User: The target is a nuclear transport factor 2 family protein from the Terrabacteria group, possibly just one domain of it.

Target sequence: MTPKELFDRQMEYLQAKAVDPLIDNNYNEDAELISLVGDPFVVKGSAALKTHFRNYLAQTGDFQEIVLTKVVETEDTFAVEAQVTLNQNGQIIQIGVYDAFHLQNGKIARHFTGIK

Starting nanobody: QVQLQESGGGLVQAGGSLRLSCAASGNIFSINIMGWYRQAPGKERELVAGIYIDGATLYADSVKGRFTISRDNAKNTVYLQMNSLKPEDTAVYYCAVKDSYGSSSREYYDYWGQGTQVTVSS

Modelled complex:
Amino acid sequence: MTPKELFDRQMEYLQAKAVDPLIDNNYNEDAELISLVGDPFVVKGSAALKTHFRNYLAQTGDFQEIVLTKVVETEDTFAVEAQVTLNQNGQIIQIGVYDAFHLQNGKIARHFTGIK
Amino acid sequence: QVQLQESGGGLVQAGGSLRLSCAASGNIFSINIMGWYRQAPGKERELVAGIYIDGATLYADSVKGRFTISRDNAKNTVYLQMNSLKPEDTAVYYCAVKDSYGSSSREYYDYWGQGTQVTVSS
Repeated sequence: MTPKELFDRQMEYLQAKAVDPLIDNNYNEDAELISLVGDPFVVKGSAALKTHFRNYLAQTGDFQEIVLTKVVETEDTFAVEAQVTLNQNGQIIQIGVYDAFHLQNGKIARHFTGIK
Repeated sequence: QVQLQESGGGLVQAGGSLRLSCAASGNIFSINIMGWYRQAPGKERELVAGIYIDGATLYADSVKGRFTISRDNAKNTVYLQMNSLKPEDTAVYYCAVKDSYGSSSREYYDYWGQGTQVTVSS
């Protein structure tokens, strides 16, 4: 899969809240997520990533809209600036996010994430 | 432009089977994602199943074990085998496609079919 093809699948998994296929199909087993949302932290490995994304997706509510405002793709990288619209029990929340994915062997080896 | 044509819908008794087909035609180089969605009257459109260019699949929990998605890349066609059908499966079923080179913007899919009715009687 190209970085773009994998990213498009990433978006579908996130909107469907499909954590197991998200991690098993898109991330390397030893992949790292590096977050600058709030206090910086790192999540490493499939099991920890599944726990992280279950907790994250439990708090987001429903994805109503995702608009990519900047996109950079290389041979092994896909990076975006996006506006995300969430519906949390009828409350509409809009946030700006940055996400960058570095691929090795067709899966995410390293994922950087932050808010704008 | 790409056109999607669904077929295989109809009326079936509960416990029966149907096979939906959707052929994509037009100026397509590569299709990353093919999927089936459904919409019952008064409800929001929901994902039923998706299949990706590498053969990975995704199913809604309500259809796991009963429905099977498959694709024929040579024909740009996606299939949905629906077994053990229930009255709750009654809906218009839509085919959807995401081009490998299409926009990664908010639109989940670049192209949608017109839909095919599936009706499951008690």

Where does the nanobody sit?

Model: Mainly on the target's first helix, along K4, E5, D8, R9, E12 and Y13, a largely charged surface. Numbering is sequential along each chain, with no antibody scheme. All structures and binding effects here are a model's predictions, not measurements. Each trial mutates the parent, meaning the best nanobody so far.

User: The first trial is I28→T + S100→R. I28 has no steady contact, while S100 in CDR3 hydrogen-bonds to target E5 and, through its backbone, K4. What happens?

Model: Predicted affinity decreases sharply. The model cannot place the variant reliably, so neither mutation can be singled out.

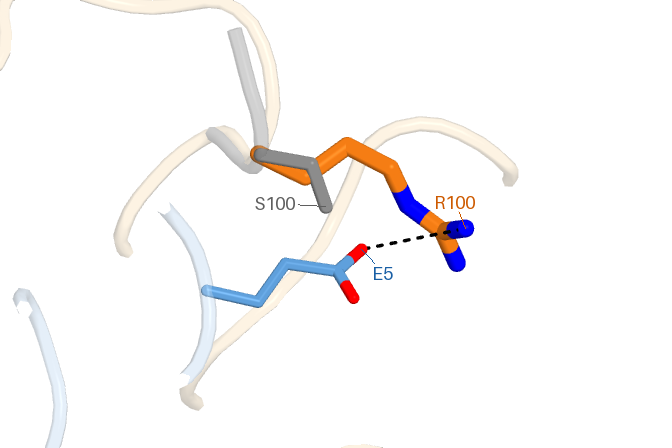
S100→R beside target E5, with the old side chain gray, the new one orange and target residues blue. Throughout, dashed lines are the polar contacts of just the one model drawn; a bond that most other predictions lack is treated as absent in the text.

User: What about N32→L + I33→L + I53→Y? In CDR1, N32 hydrogen-bonds to target E5's backbone and I33 rests on D8. In CDR2, I53 lies against target M1 and E5.

Model: This scores far below the parent, with no dependable pose. Leucine cannot make asparagine's side-chain hydrogen bond, which may contribute.

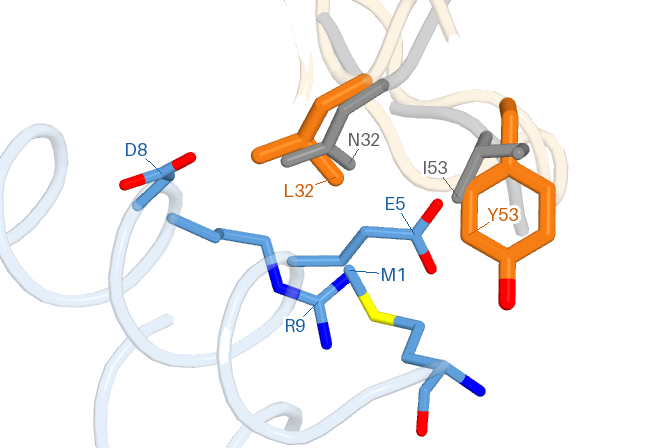
N32→L and I53→Y overlaid on the parent's pose, near target M1, E5, D8 and R9.

User: And S30→Y + R106→K? S30 grazes target E5, and R106 in CDR3 leans on target V67.

Model: It is predicted to bind much more weakly, and its placement is uncertain. Lysine keeps the charge, and the old contacts offer little explanation.

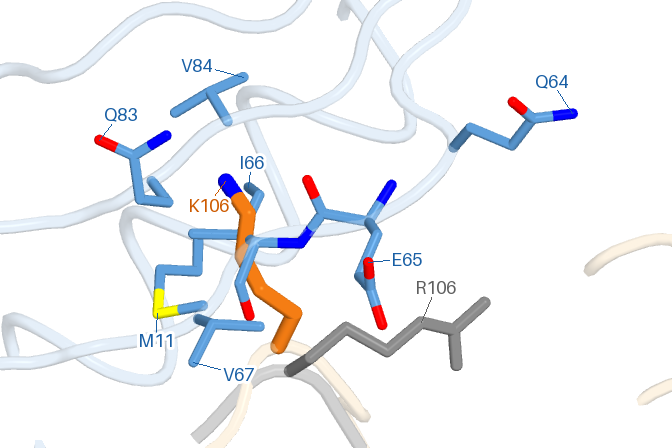
R106→K overlaid on the parent's pose, near target I66 and V67.

User: K98→Y + S104→Y changes CDR3 where it meets target D8: K98 lies against it and S104 hydrogen-bonds to it.

Model: That is expected to hurt badly. No clear pose emerges. Replacing a positive charge and a small hydroxyl side chain with bulky rings may suit the aspartate poorly.

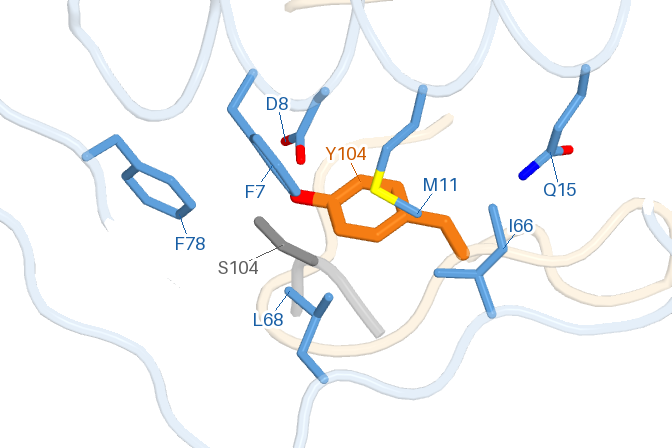
S104→Y overlaid on the parent's pose, near target D8, M11 and Q15.

User: How does I33→Y + Y101→F fare? I33 contacts target D8, and Y101 in CDR3 only brushes K4.

Model: Far below the parent, with no trustworthy docking. A ring at binder position 33 might crowd the helix, but its effect is not isolated.

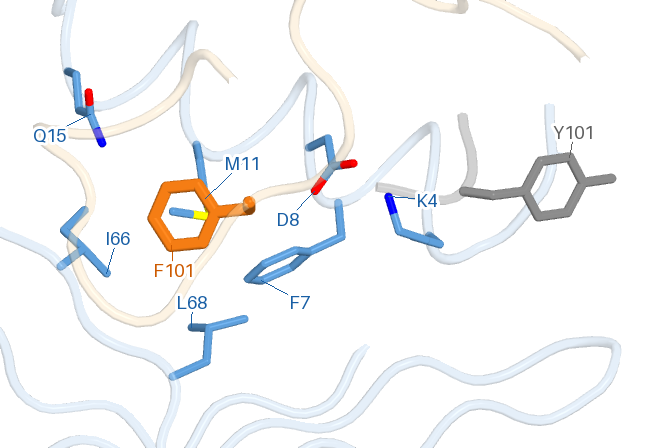
Y101→F overlaid on the parent's pose, near target K4, F7 and D8.

User: Take Y52→R + R106→K. Y52 in CDR2 covers target R9, E12 and Y13 and hydrogen-bonds to E12, while R106 touches V67.

Model: Predicted affinity decreases steeply, and the pose is unresolved. Arginine could pair with target E12, but it gives up the ring and brings positive charge near R9.

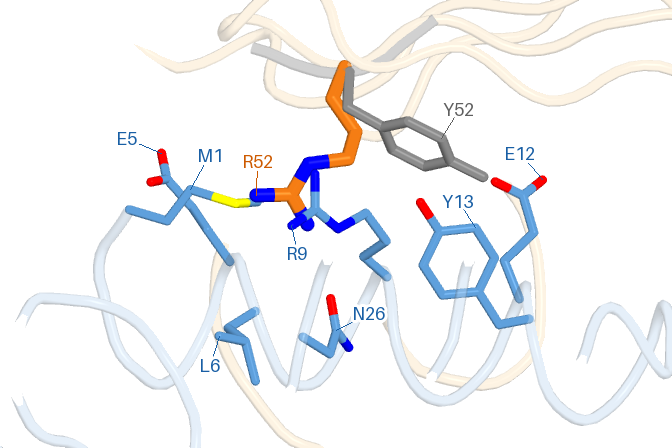
Y52→R overlaid on the parent's pose, near target R9, E12 and Y13.

User: N32→K + Y101→E replaces the hydrogen bond to target E5's backbone and the light touch on K4. What is the result?

Model: Much weaker predicted binding, without a reliable pose. Each new charge is opposite to its target neighbor's, but that alone appears insufficient.

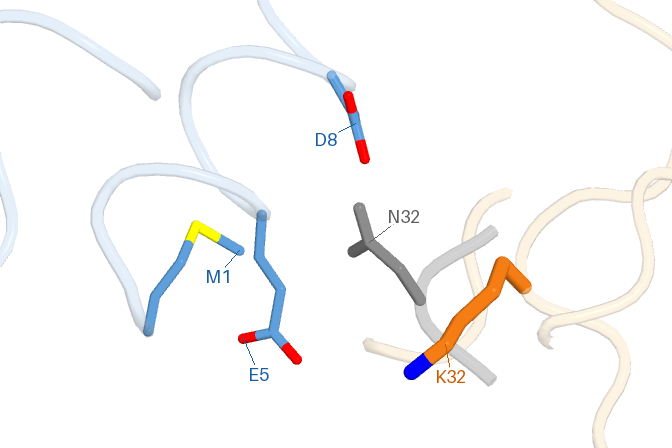
N32→K near target M1, E5 and D8.

User: And N32→S + I33→L + R106→Y, at residues touching target E5, D8 and V67 respectively?

Model: It scores well below the parent, a large drop with no settled placement. Serine may be too short to keep asparagine's bond, though all three mutations could matter.

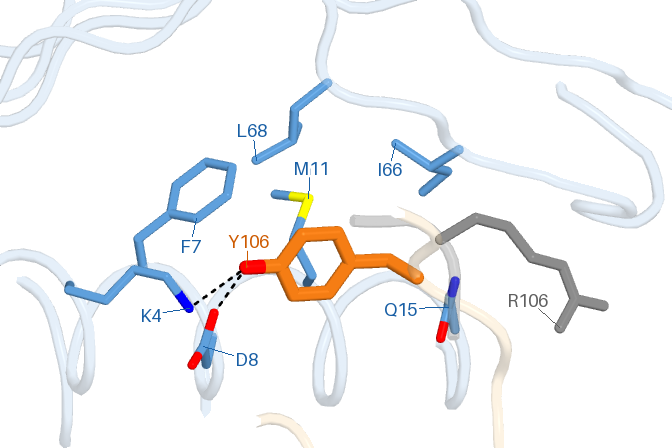
R106→Y near target F7, M11, I66 and L68.

User: Y52→P + D54→T + A56→I is all in CDR2. Y52 spans target R9, E12 and Y13, D54 touches M1 and salt-bridges R9, and A56 skims R9, Y13 and N25.

Model: The set is expected to hurt greatly, and the model finds no convincing pose. Losing both the ring and the charge facing target R9 is a plausible cause, and proline may distort the loop.

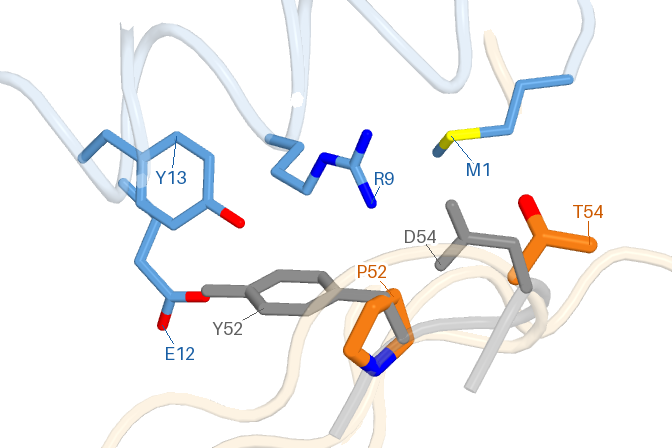
Y52→P and D54→T overlaid on the parent's pose, near target M1, R9, E12 and Y13.

User: What of N32→I + Y109→G? N32 bonds to target E5's backbone, and Y109 in CDR3 hydrogen-bonds to E12.

Model: Predicted affinity decreases heavily, leaving the docking unclear. Neither new side chain can hydrogen-bond, and glycine may loosen CDR3.

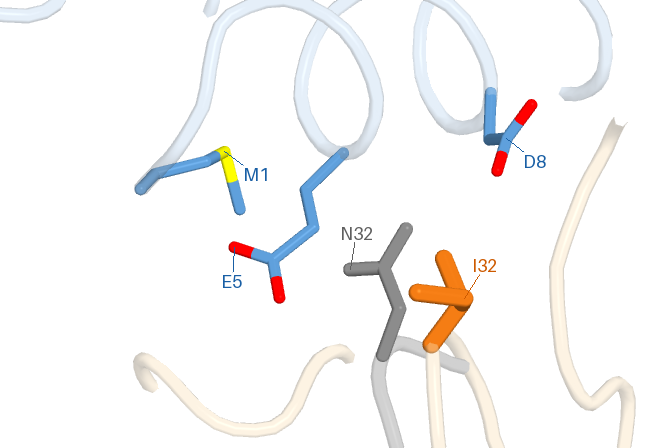
N32→I near target M1, E5 and D8.

User: Consider Y52→L + Y101→D, changing the ring over target R9, E12 and Y13 and the one that grazes K4.

Model: The variant is predicted to bind far more weakly and has no firm pose. Arginine, proline and leucine at binder position 52 all accompany large losses, suggesting that tyrosine matters there, although none is tested alone.

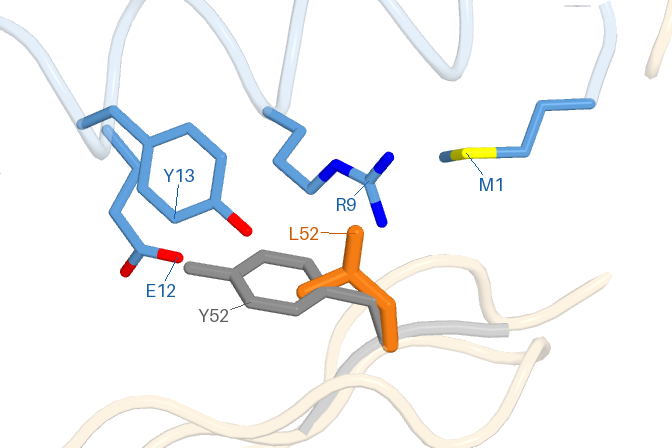
Y52→L overlaid on the parent's pose, near target R9, E12 and Y13.

User: How about A56→Y + S105→I + Y108→N? A56 is at the edge of target R9, Y13 and N25, S105 brushes I66 and L68, and Y108 rests on Q15.

Model: It scores far below the parent and cannot be positioned with confidence. Binder position 56 may lack room for a large side chain, which would also fit the isoleucine trial.

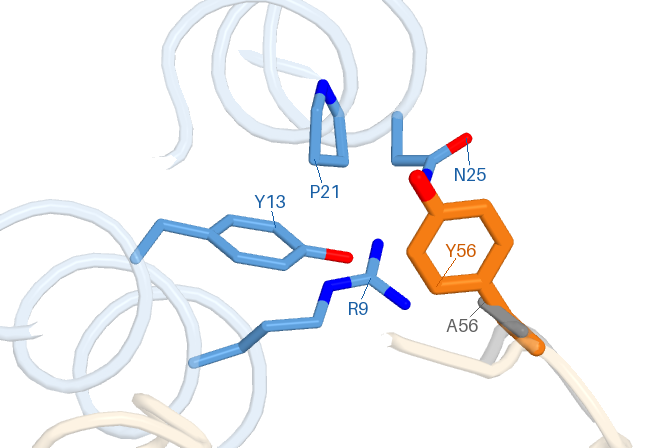
A56→Y overlaid on the parent's pose, near target R9, Y13, P21 and N25.

User: G102→E + S105→M + R106→S alters CDR3. G102's backbone bonds to target K4, S105 grazes I66 and L68, and R106 meets V67.

Model: This is expected to hurt, though less than the earlier trials. The pose is again uncertain, so contacts cannot explain the difference.

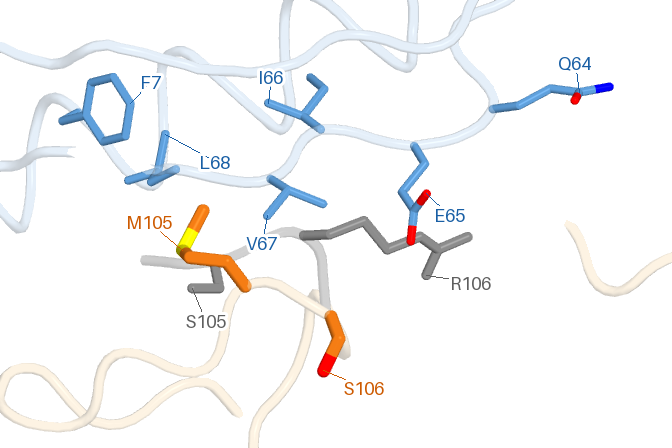
S105→M and R106→S near target I66, V67 and L68.

User: And N32→R + D99→E? N32 has its bond to target E5's backbone, while D99 in CDR3 scarcely reaches K4.

Model: Predicted affinity decreases markedly, a large loss with no credible pose. As with lysine, positive charge at binder position 32 does not seem to be enough.

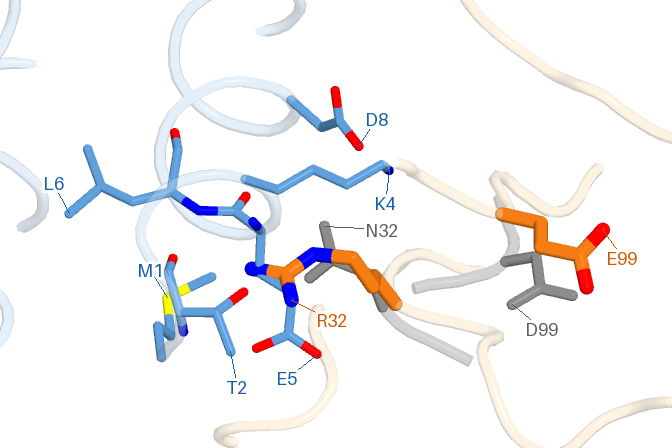
N32→R and D99→E overlaid on the parent's pose, near target K4, E5 and D8.

User: What about N32→Y + S100→R? Both old residues lie against target E5 and hydrogen-bond to it, and S100's backbone also bonds to K4.

Model: It is predicted to bind much more tightly and becomes the parent. The pose shifts. Y32 lies against target M1, E5 and E12, hydrogen-bonding to E12 and the backbones of E5 and R9, while R100 salt-bridges E5.

Binder A56 now meets target N25, T57's backbone bonds to Y13, and Y108 touches E5. Binder I33 leaves target D8, Y37 loses its bond to E12, and I53 leaves M1. Tyrosine's broad ring and polar tip may supply what the other replacements at 32 lack, though the gain belongs to the pair.

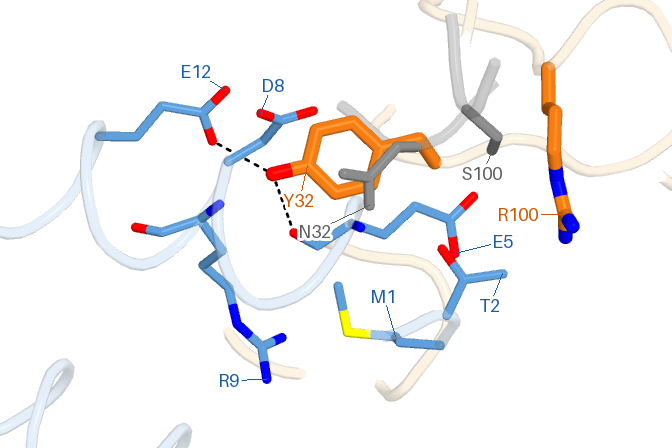
N32→Y and S100→R near target M1, E5, R9 and E12.

User: From that parent, what does I33→R + R100→S + Y101→S do? I33 and Y101 now have no steady contact, and R100 holds the salt bridge to target E5.

Model: It scores above the parent, and all three mutations carry forward. R33 forms a salt bridge with target E12, the restored S100 hydrogen-bonds to E5, and S101 makes no lasting contact. The new charge pair probably helps, and arginine appears dispensable at binder position 100.

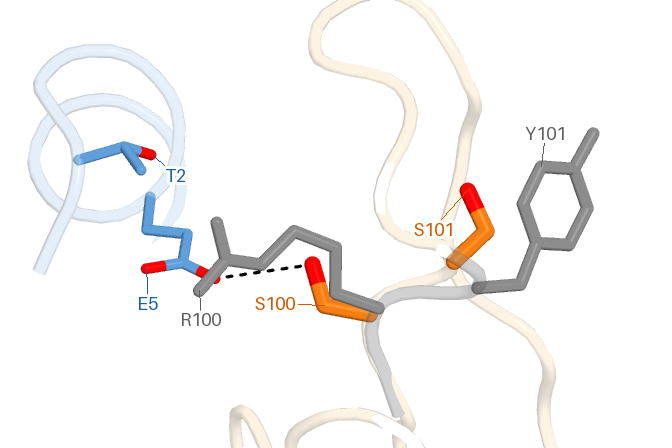
R100→S and Y101→S near target T2 and E5.

User: And I28→T + L58→V? I28 still has no steady contact, and L58 in CDR2 rests on target Y13.

Model: Predicted affinity increases, making this the parent. T28 stays off the target, while V58 touches both E12 and Y13. The pose shifts: binder Y32 trades target M1 and its backbone bonds for a hydrogen bond to D8, R33 settles against E12, and Y52 reaches M1. The shorter valine may let the helix sit closer.

Both I28→T and S100→R have now appeared in improved designs despite their large predicted loss together, so context seems to matter.

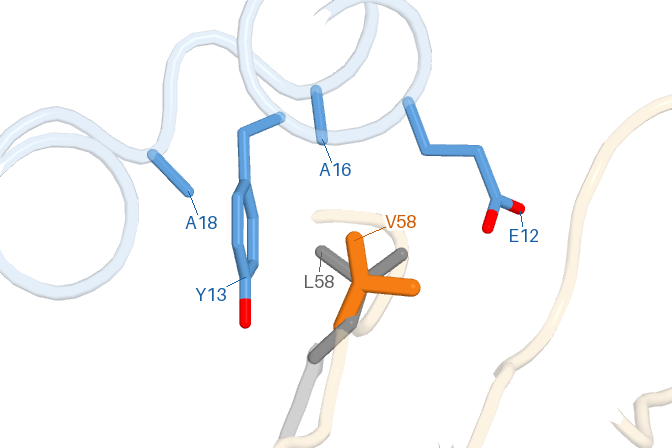
L58→V near target E12, Y13, A16 and A18.

User: What about Y32→F + S100→T? Both old residues lie against target E5, with Y32 hydrogen-bonding to D8 and S100 to E5.

Model: That is expected to hurt severely, so the parent stays. F32 touches target M1 and E5 but has no hydroxyl for D8, and T100 makes no steady contact. In the shifted pose, binder Y52 gains packing on target E12 and Y108 on D8, but R33 stops packing on E12, and Y52 loses M1 and its bond to R9's backbone. The missing hydrogen bonds probably matter, though the two mutations cannot be separated.

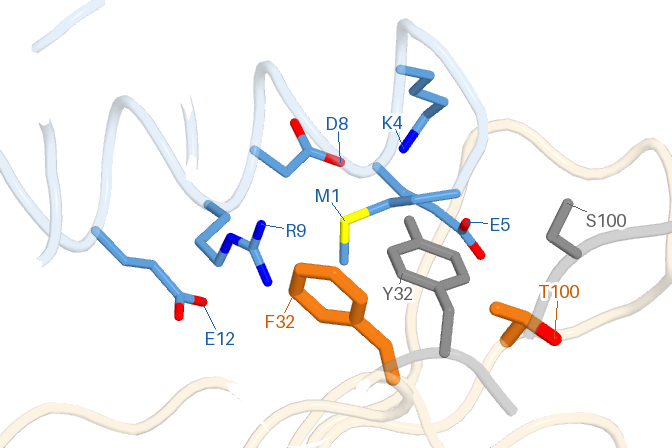
Y32→F and S100→T near target M1, E5, D8 and R9.

User: Which design is best overall?

Model: The one carrying I28→T + N32→Y + I33→R + L58→V + Y101→S. It scores far above the start, with a confidently predicted interface.

Final nanobody: QVQLQESGGGLVQAGGSLRLSCAASGNTFSIYRMGWYRQAPGKERELVAGIYIDGATVYADSVKGRFTISRDNAKNTVYLQMNSLKPEDTAVYYCAVKDSSGSSSREYYDYWGQGTQVTVSS

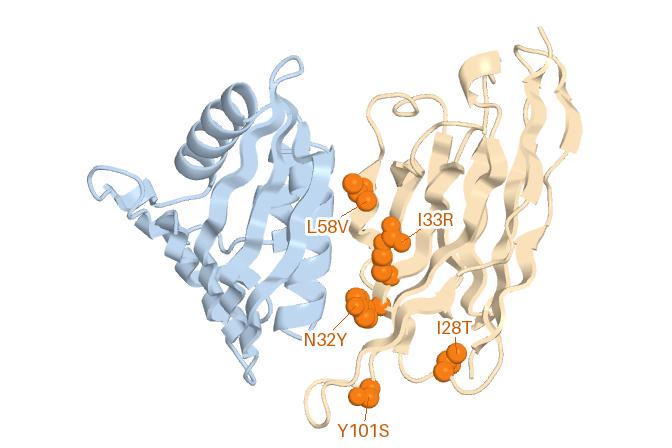
The final complex, with the target pale blue, the binder pale orange and side chains that differ from the start as orange spheres.

User: So what does this target want from a binder?

Model: The predictions favor rings with polar tips and well-placed charges along its first helix. Binder Y32 lies on target E5 and bonds to D8, while Y52 covers M1 and R9 and bonds to E12 and R9's backbone. Binder R33 pairs with target E12, and D54 with R9.

Compact residues fit around these: binder A56 against target R9 and N25, V58 against E12 and Y13, and S100 bonding to E5, with T57's backbone holding Y13. In CDR3, K98 rests on target D8, R106 salt-bridges E73, and Y108 bonds to T2 and E73.

The predictions disfavor anything tried but tyrosine at binder positions 32 and 52, bulk at 56, and changes that strip away hydrogen bonds or salt bridges. Every trial combines mutations, so these preferences remain inferences.